User: How can a minibinder cover a helical surface where greasy side chains lie among arginines and histidines, burying the first kind without stranding the second? My target is a DUF86 domain-containing protein from Gammaproteobacteria.

Target: MTELQRRLQQAPWSRFEQRAAERTLQVLIESCIGLAKHWAKKETGMASNEALTAFNRLVEKGVIDKSTPWRKVIGLRNALVHDYLEVDPVIVHDVIAPDYHQALIEFARSGIKALG

Starting binder: MDELVERLRRMSPEELMEYLEQQFERLEEVAPDAIGVYIRLYRFARSLPRELPPDGEGEEVLKEFFIALIEAAAEVIEEAEEEAS

The predicted pose of the binder on its target:
């Protein structure tokens, strides 16, 4: 666990920390969605216009497993994109926590290698 | 903002990484409590495969990741500068 993650769990975030956390989460999720579309097209030959379709195709091809709840990850991205929705800071903290964060990172690493 | 993105798309992955490093210097000046959150994603980006075929799909995705992070950092910098004025 990084020192930053420990500090975020122990103290209230400043406005700029909260904003940065939301932006980095959005960037990571959107990058994973874009990667999934490229990767699924390479694996299946078919374009995936919807994010969830891309992840489902990757699961069906057996290149990723079903352990990551991509539907929930995509839902969180949709909430982060809408300016008029307040995203609960606890939810953002939970995603930055090692389990979700690590899953997104490992997906990106695997996909970029596969795209070569 | 569109002009920035078009410039960034013409940069190499190495140039994008350098640009982002300059943004972290600016973040440290204007919004230092935000930089710790961004640094983890930057370190992740640096850990991605660097021996990618030039102009391949992997490099394209890597560049889009850097560009998105640069845009997110620029947004925070702009907001912090507005609040400081």
């Amino acid at each position: 666990m990084t020192e930053l993650q420990r500090r975020l769990q122990q103290a209230p975030w400043s406005r700029f920390e909260q904003r940065a956390a939301e932006r980095t989460l959005q960037v990571l999720i959107e990058s994973c969605i874009g990667l999934a579309k490229h990767w699924a097209k390479k694996e299946t030959g078919m374009a995936s216009n919807e994010a969830l379709t891309a992840f489902n195709r990757l699961v069906e091809k057996g290149v990723i497993d079903k352990s990551t709840p991509w539907r929930k990850v995509i839902g969180l991205r949709n909430a982060l994109v809408h300016d008029y929705l307040e995203v609960d800071p606890v939810i953002v903290h939970d995603v930055i926590a090692p389990d979700y964060h690590q899953a997104l990172i490992e997906f990106a690493r695997s996909g970029i290698k596969a795209l070569g | 903002m569109d002009e920035l993105v078009e410039r960034l798309r013409r940069m190499s992955p190495e140039e994008l990484m350098e640009y982002l490093e300059q943004q972290f210097e600016r973040l440290e000046e204007v919004a230092p409590d935000a930089i710790g959150v961004y640094i983890r994603l930057y370190r992740f980006a640096r850990s991605l495969p660097r021996e990618l075929p030039p102009d391949g799909e992997g490099e394209e995705v890597l560049k889009e990741f850097f560009i998105a992070l640069i845009e997110a950092a620029a947004e925070v910098i702009e907001e912090a500068e507005e609040e400081a004025s």

Reply: The binder approaches mainly with helices 3 and 4. Everything said here about binding, structures and outcomes alike, is computed rather than measured. Each mutant is made from and compared with the reference, the best design so far.

User: What about A31L/F65L? Binder A31 touches target F16, and F65 covers target V27, L28 and S31.

Reply: The pair is computed to be unfavorable, and no reliable complex emerges. Leucine may crowd the loop at 31 or underfill the space at 65.

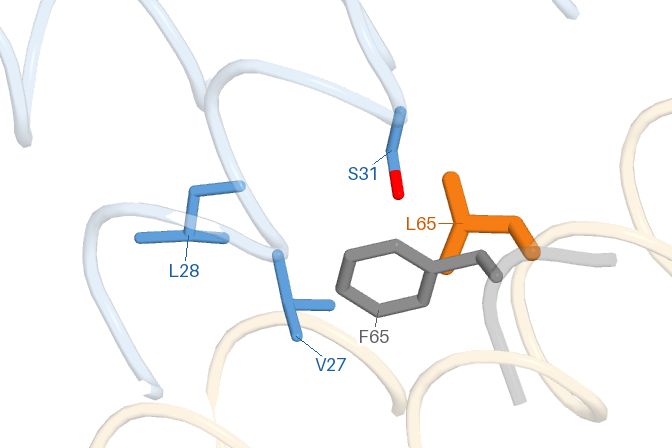
F65L beside target V27, L28 and S31, with the old side chain gray, the new orange and the target blue. These views use one predicted model apiece and draw its polar contacts as dashes; the text counts only contacts that most of the models share.

User: And E60D/E75A/E83D? E60 has no lasting target contact, E75 pairs with target R23, and E83 pairs with target R15 while touching F16.

Reply: This mutant is computed to be unfavorable. A75 only grazes target R23, as D83 does F16. Losing the salt bridges is a plausible cause.

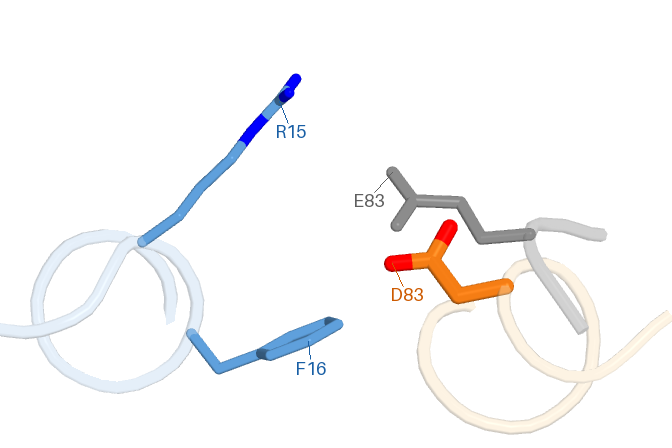
E83D near target R15 and F16.

User: F65N/E75Y/E83V replaces the ring over target V27 and those same arginine partners. What happens?

Reply: Together they are computed to be strongly unfavorable, leaving the binder's placement uncertain. Removing nonpolar cover and charge pairing at once probably costs too much.

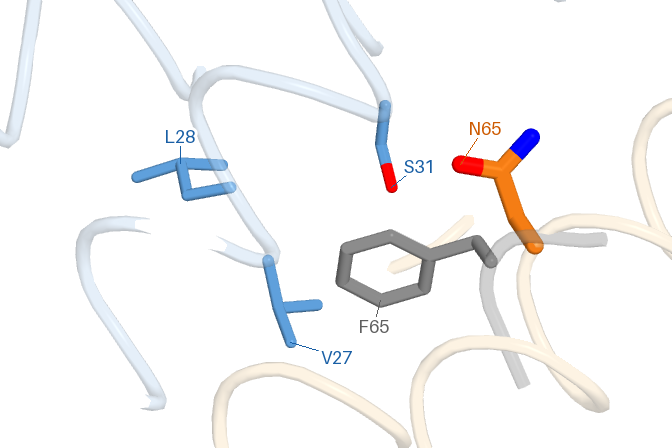
F65N laid onto the earlier pose, with target V27, L28 and S31.

User: How about Y38F/R40E on helix 3? Y38 rests on target A20 and T24, and R40 hydrogen-bonds to target H101.

Reply: Computed to be favorable, this becomes the reference. F38 keeps the same neighbors, and E40 touches H101 without the hydrogen bond. Shedding a hydroxyl may ease the ring's burial, but neither change can be credited alone.

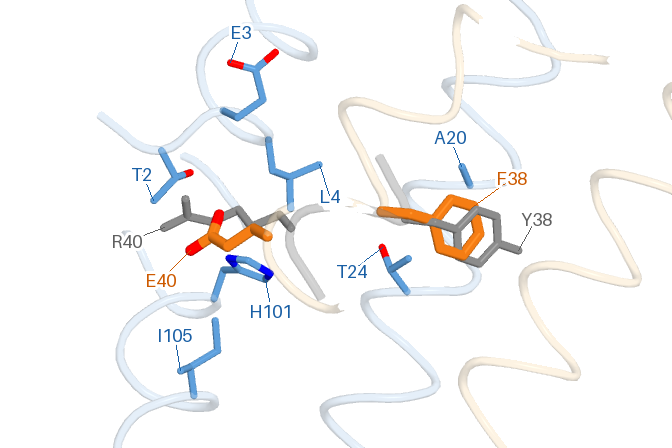
R40E and Y38F with target A20, T24, H101 and I105.

User: What of A31R/F65V/A80S? Both alanines touch target F16, while F65 meets target V27.

Reply: That is computed to be highly unfavorable, with no dependable binding arrangement. Polar groups may suit F16 poorly, and valine has less reach than phenylalanine.

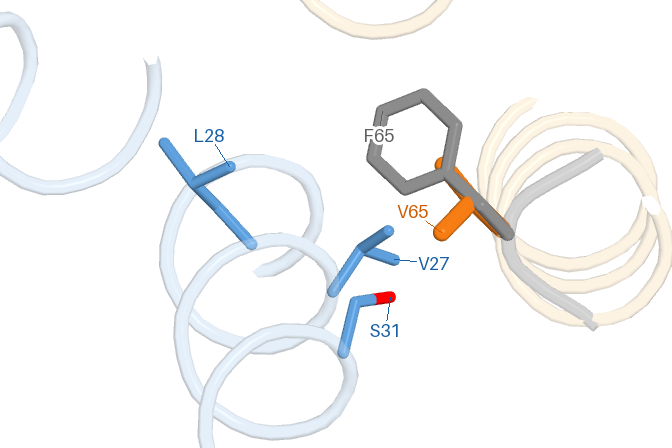
F65V superimposed on the earlier pose, near target V27, L28 and S31.

User: And A31F/V37M/E83W? On the target, A31 touches F16, V37 touches L4, A20 and A21, and E83 meets F16 and pairs with R15.

Reply: The combination is computed to be unfavorable. Both new aromatics reach F16, but the salt bridge goes, binder A34 leaves F16, and M37 shifts to target T24 and A97. The added bulk may displace helix 3.

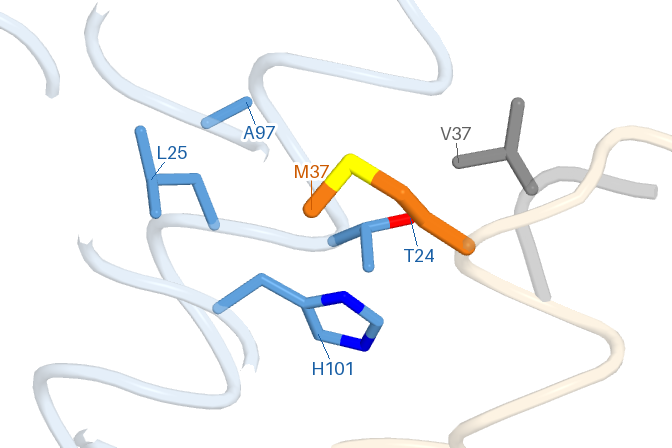
V37M with target T24, L25, A97 and H101, the old binder laid onto the new pose.

User: Binder A34 also sits against target F16. What does A34D do?

Reply: By itself it is computed to be severely unfavorable, and no trustworthy pose results. A carboxylate would likely lose water beside that ring and be repelled by target E17.

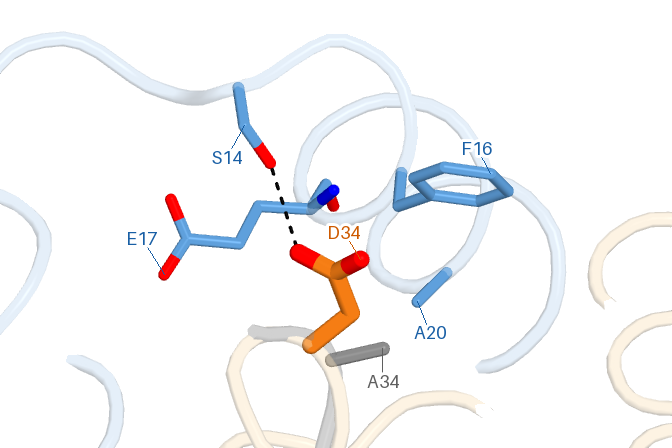
A34D among target S14, F16, E17 and A20.

User: And A72D, where the alanine touches target R23?

Reply: It is computed to be roughly neutral and is not kept. D72 still touches R23, reaches target V27 and hydrogen-bonds to T24. Binder F38 loses T24 and F65 loses V27, so gains and losses may cancel.

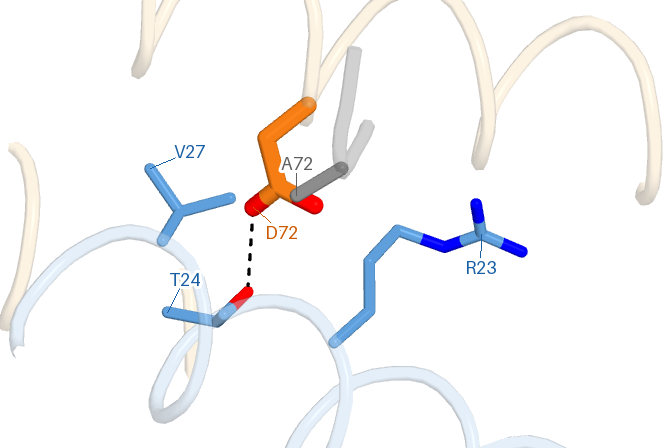
A72D beside target R23, T24 and V27.

User: What about V37T/F38W? V37 contacts target L4, A20 and A21, and F38 contacts target A20 and T24.

Reply: These changes are computed to be very unfavorable, giving no convincing complex. Where helices approach closely, a hydroxyl or a larger ring may be hard to accommodate.

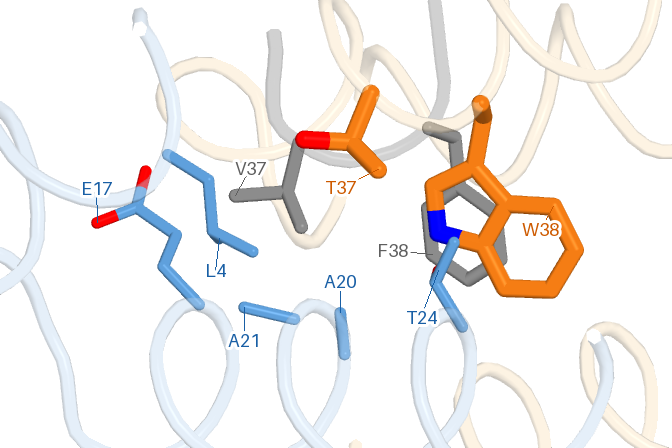
V37T and F38W with target L4, A20, A21 and T24.

User: How does F65T fare, replacing only the ring on target V27?

Reply: It is computed to be unfavorable. T65 hydrogen-bonds to target S31, but no longer covers V27, and binder A31 loses target F16. The polar bond apparently cannot replace the ring's packing.

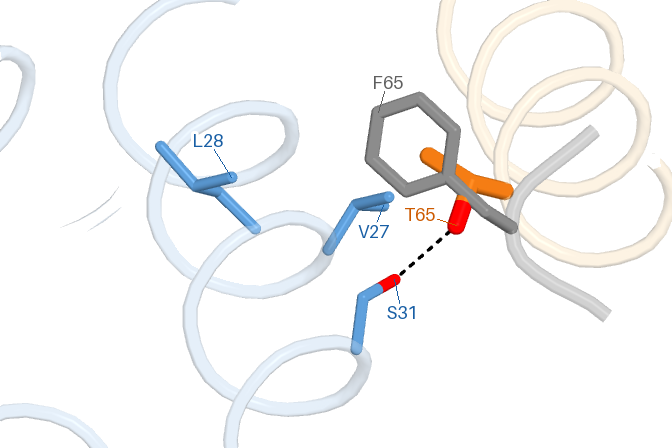
F65T near target V27, L28 and S31.

User: Its neighbor F66 makes no consistent target contact. What about F66L?

Reply: This change is computed to be strongly favorable and enters the reference. L66 has no consistent target contact either, while binder V37 loses target A21 and V61 loses target H38. The contacts do not explain the gain; altered packing within the binder is one possibility.

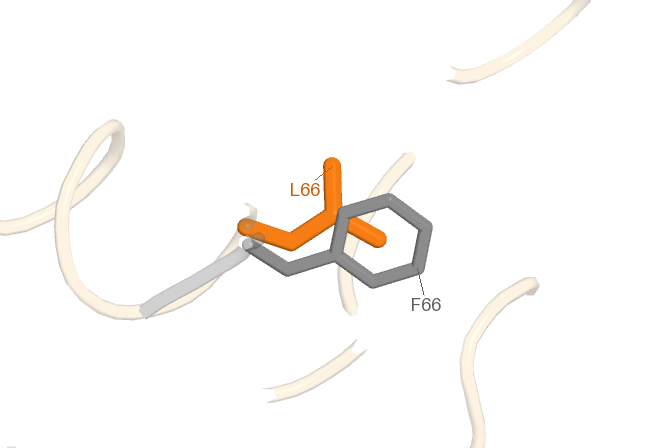
F66L, with no target residue near enough to draw.

User: And E40Q/A80F? E40 lies against target H101, A80 against target F16.

Reply: The mutant is computed to be markedly unfavorable. Q40 hydrogen-bonds to H101 and reaches target I105; F80 still meets F16, but binder A31 loses it. Crowding around F16 or loss of the negative charge could be responsible.

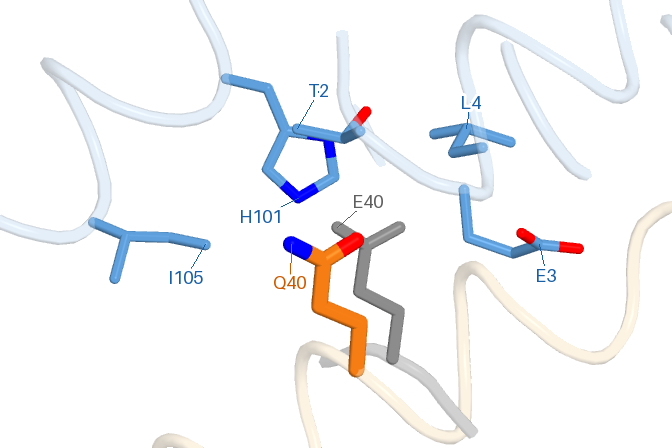
E40Q with target E3, L4, H101 and I105.

User: What of E40I/L69Y? E40 touches target H101, and L69 just brushes target T24 and V27.

Reply: They are computed to be highly unfavorable. I40 contacts target I96 and H101, and Y69 contacts target V27 and L28. However, binder F38 loses target T24, and F44 and S47 lose target R109, suggesting that helix 3 shifts.

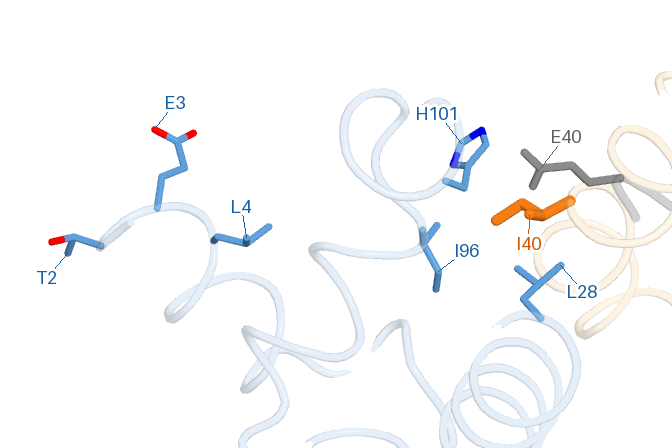
E40I near target L4, L28, I96 and H101.

User: How about R43E/V61M/E83A? R43 has no regular target partner, V61 touches target L35 and I112, and E83 pairs with target R15 and touches F16.

Reply: This set is computed to be favorable, making it the reference. M61 spans target G34, L35 and H38, and binder E57 gains a hydrogen bond to that histidine. A83 keeps F16 without the salt bridge, and E43 remains unengaged. Methionine's reach may help, though its effect is not isolated.

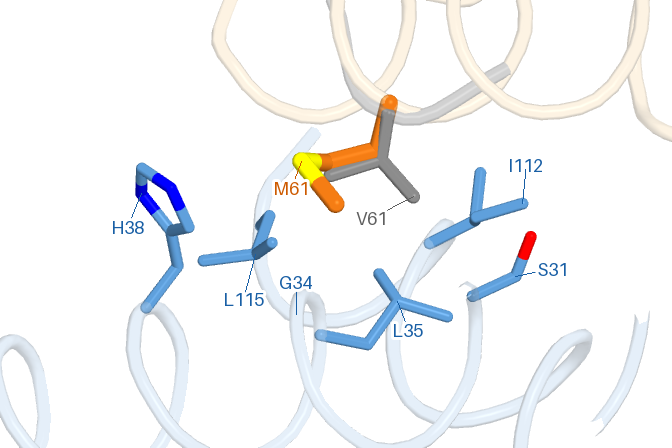
V61M with target G34, L35, H38 and I112.

User: Binder A68 rests on target V27. What does A68V do?

Reply: That small enlargement is computed to be sharply unfavorable. V68 still touches V27, but binder G58 loses its backbone hydrogen bond to target G116. The branched side chain may wedge the helices apart.

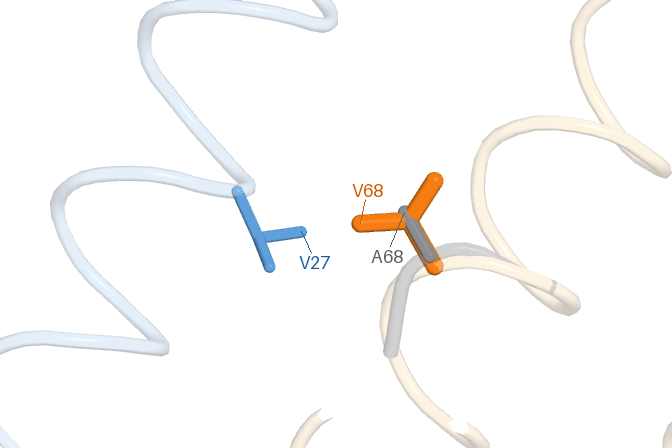
A68V against target V27.

User: And D33N/F38M/L69R? On the target, D33 touches E17, F38 covers A20 and T24, and L69 skims T24 and V27.

Reply: The result is computed to be strongly unfavorable. N33 hydrogen-bonds to E17 and R69 to target S31, but M38 only grazes T24, and binder A34 and V37 lose target F16 and A20 respectively. The new bonds seem not to repay the lost packing.

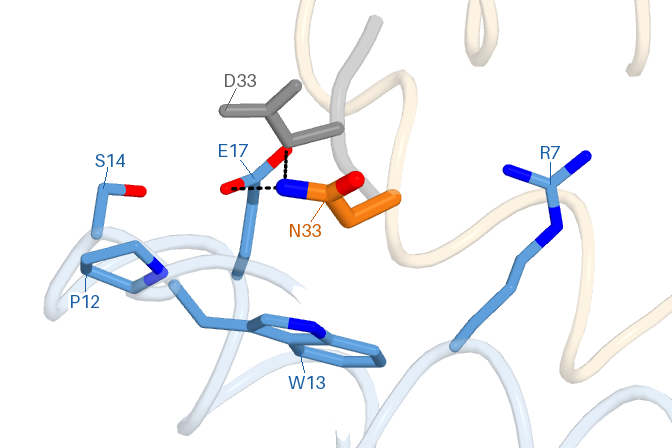
D33N near target W13, S14 and E17.

User: Which design comes out best, and what does this target want?

Reply: The best carries Y38F/R40E/R43E/V61M/F66L/E83A. It is computed to be far more favorable than the start, with a confidently predicted interface.

Its sequence: MDELVERLRRMSPEELMEYLEQQFERLEEVAPDAIGVFIELYEFARSLPRELPPDGEGEEMLKEFLIALIEAAAEVIEEAEEAAS

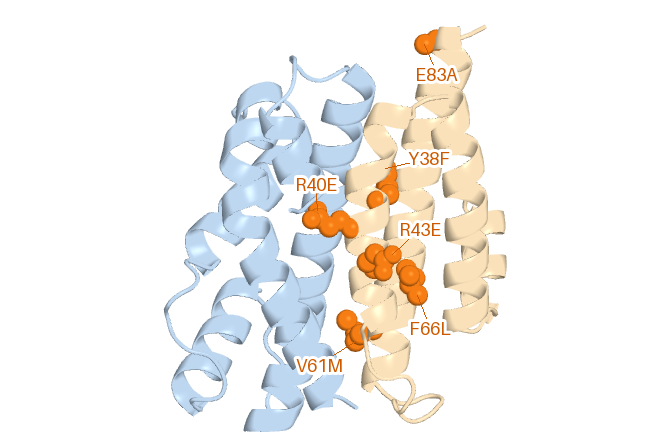
The whole final complex, target pale blue and binder pale orange, with side chains that differ from the start as orange spheres.

The predictions favor a close nonpolar fit: binder alanines 31, 34, 80 and 83 around target F16, V37 and F38 on target A20 and T24, and aromatic F65 with small A68 on target V27. Flexible M61 lies over target L35, while F44 and L48 cover target I105 and I112. Away from the target, leucine is preferred to phenylalanine at 66.

Polar contacts border this core, with binder E75 and E79 pairing with target R19, E75 also with R23, S47 bonding to target R109 and E57 to target H38. The predictions argue against aspartate at binder position 34, extra bulk at 68 and losing the ring at 65, and more broadly against trading snug packing for a new hydrogen bond.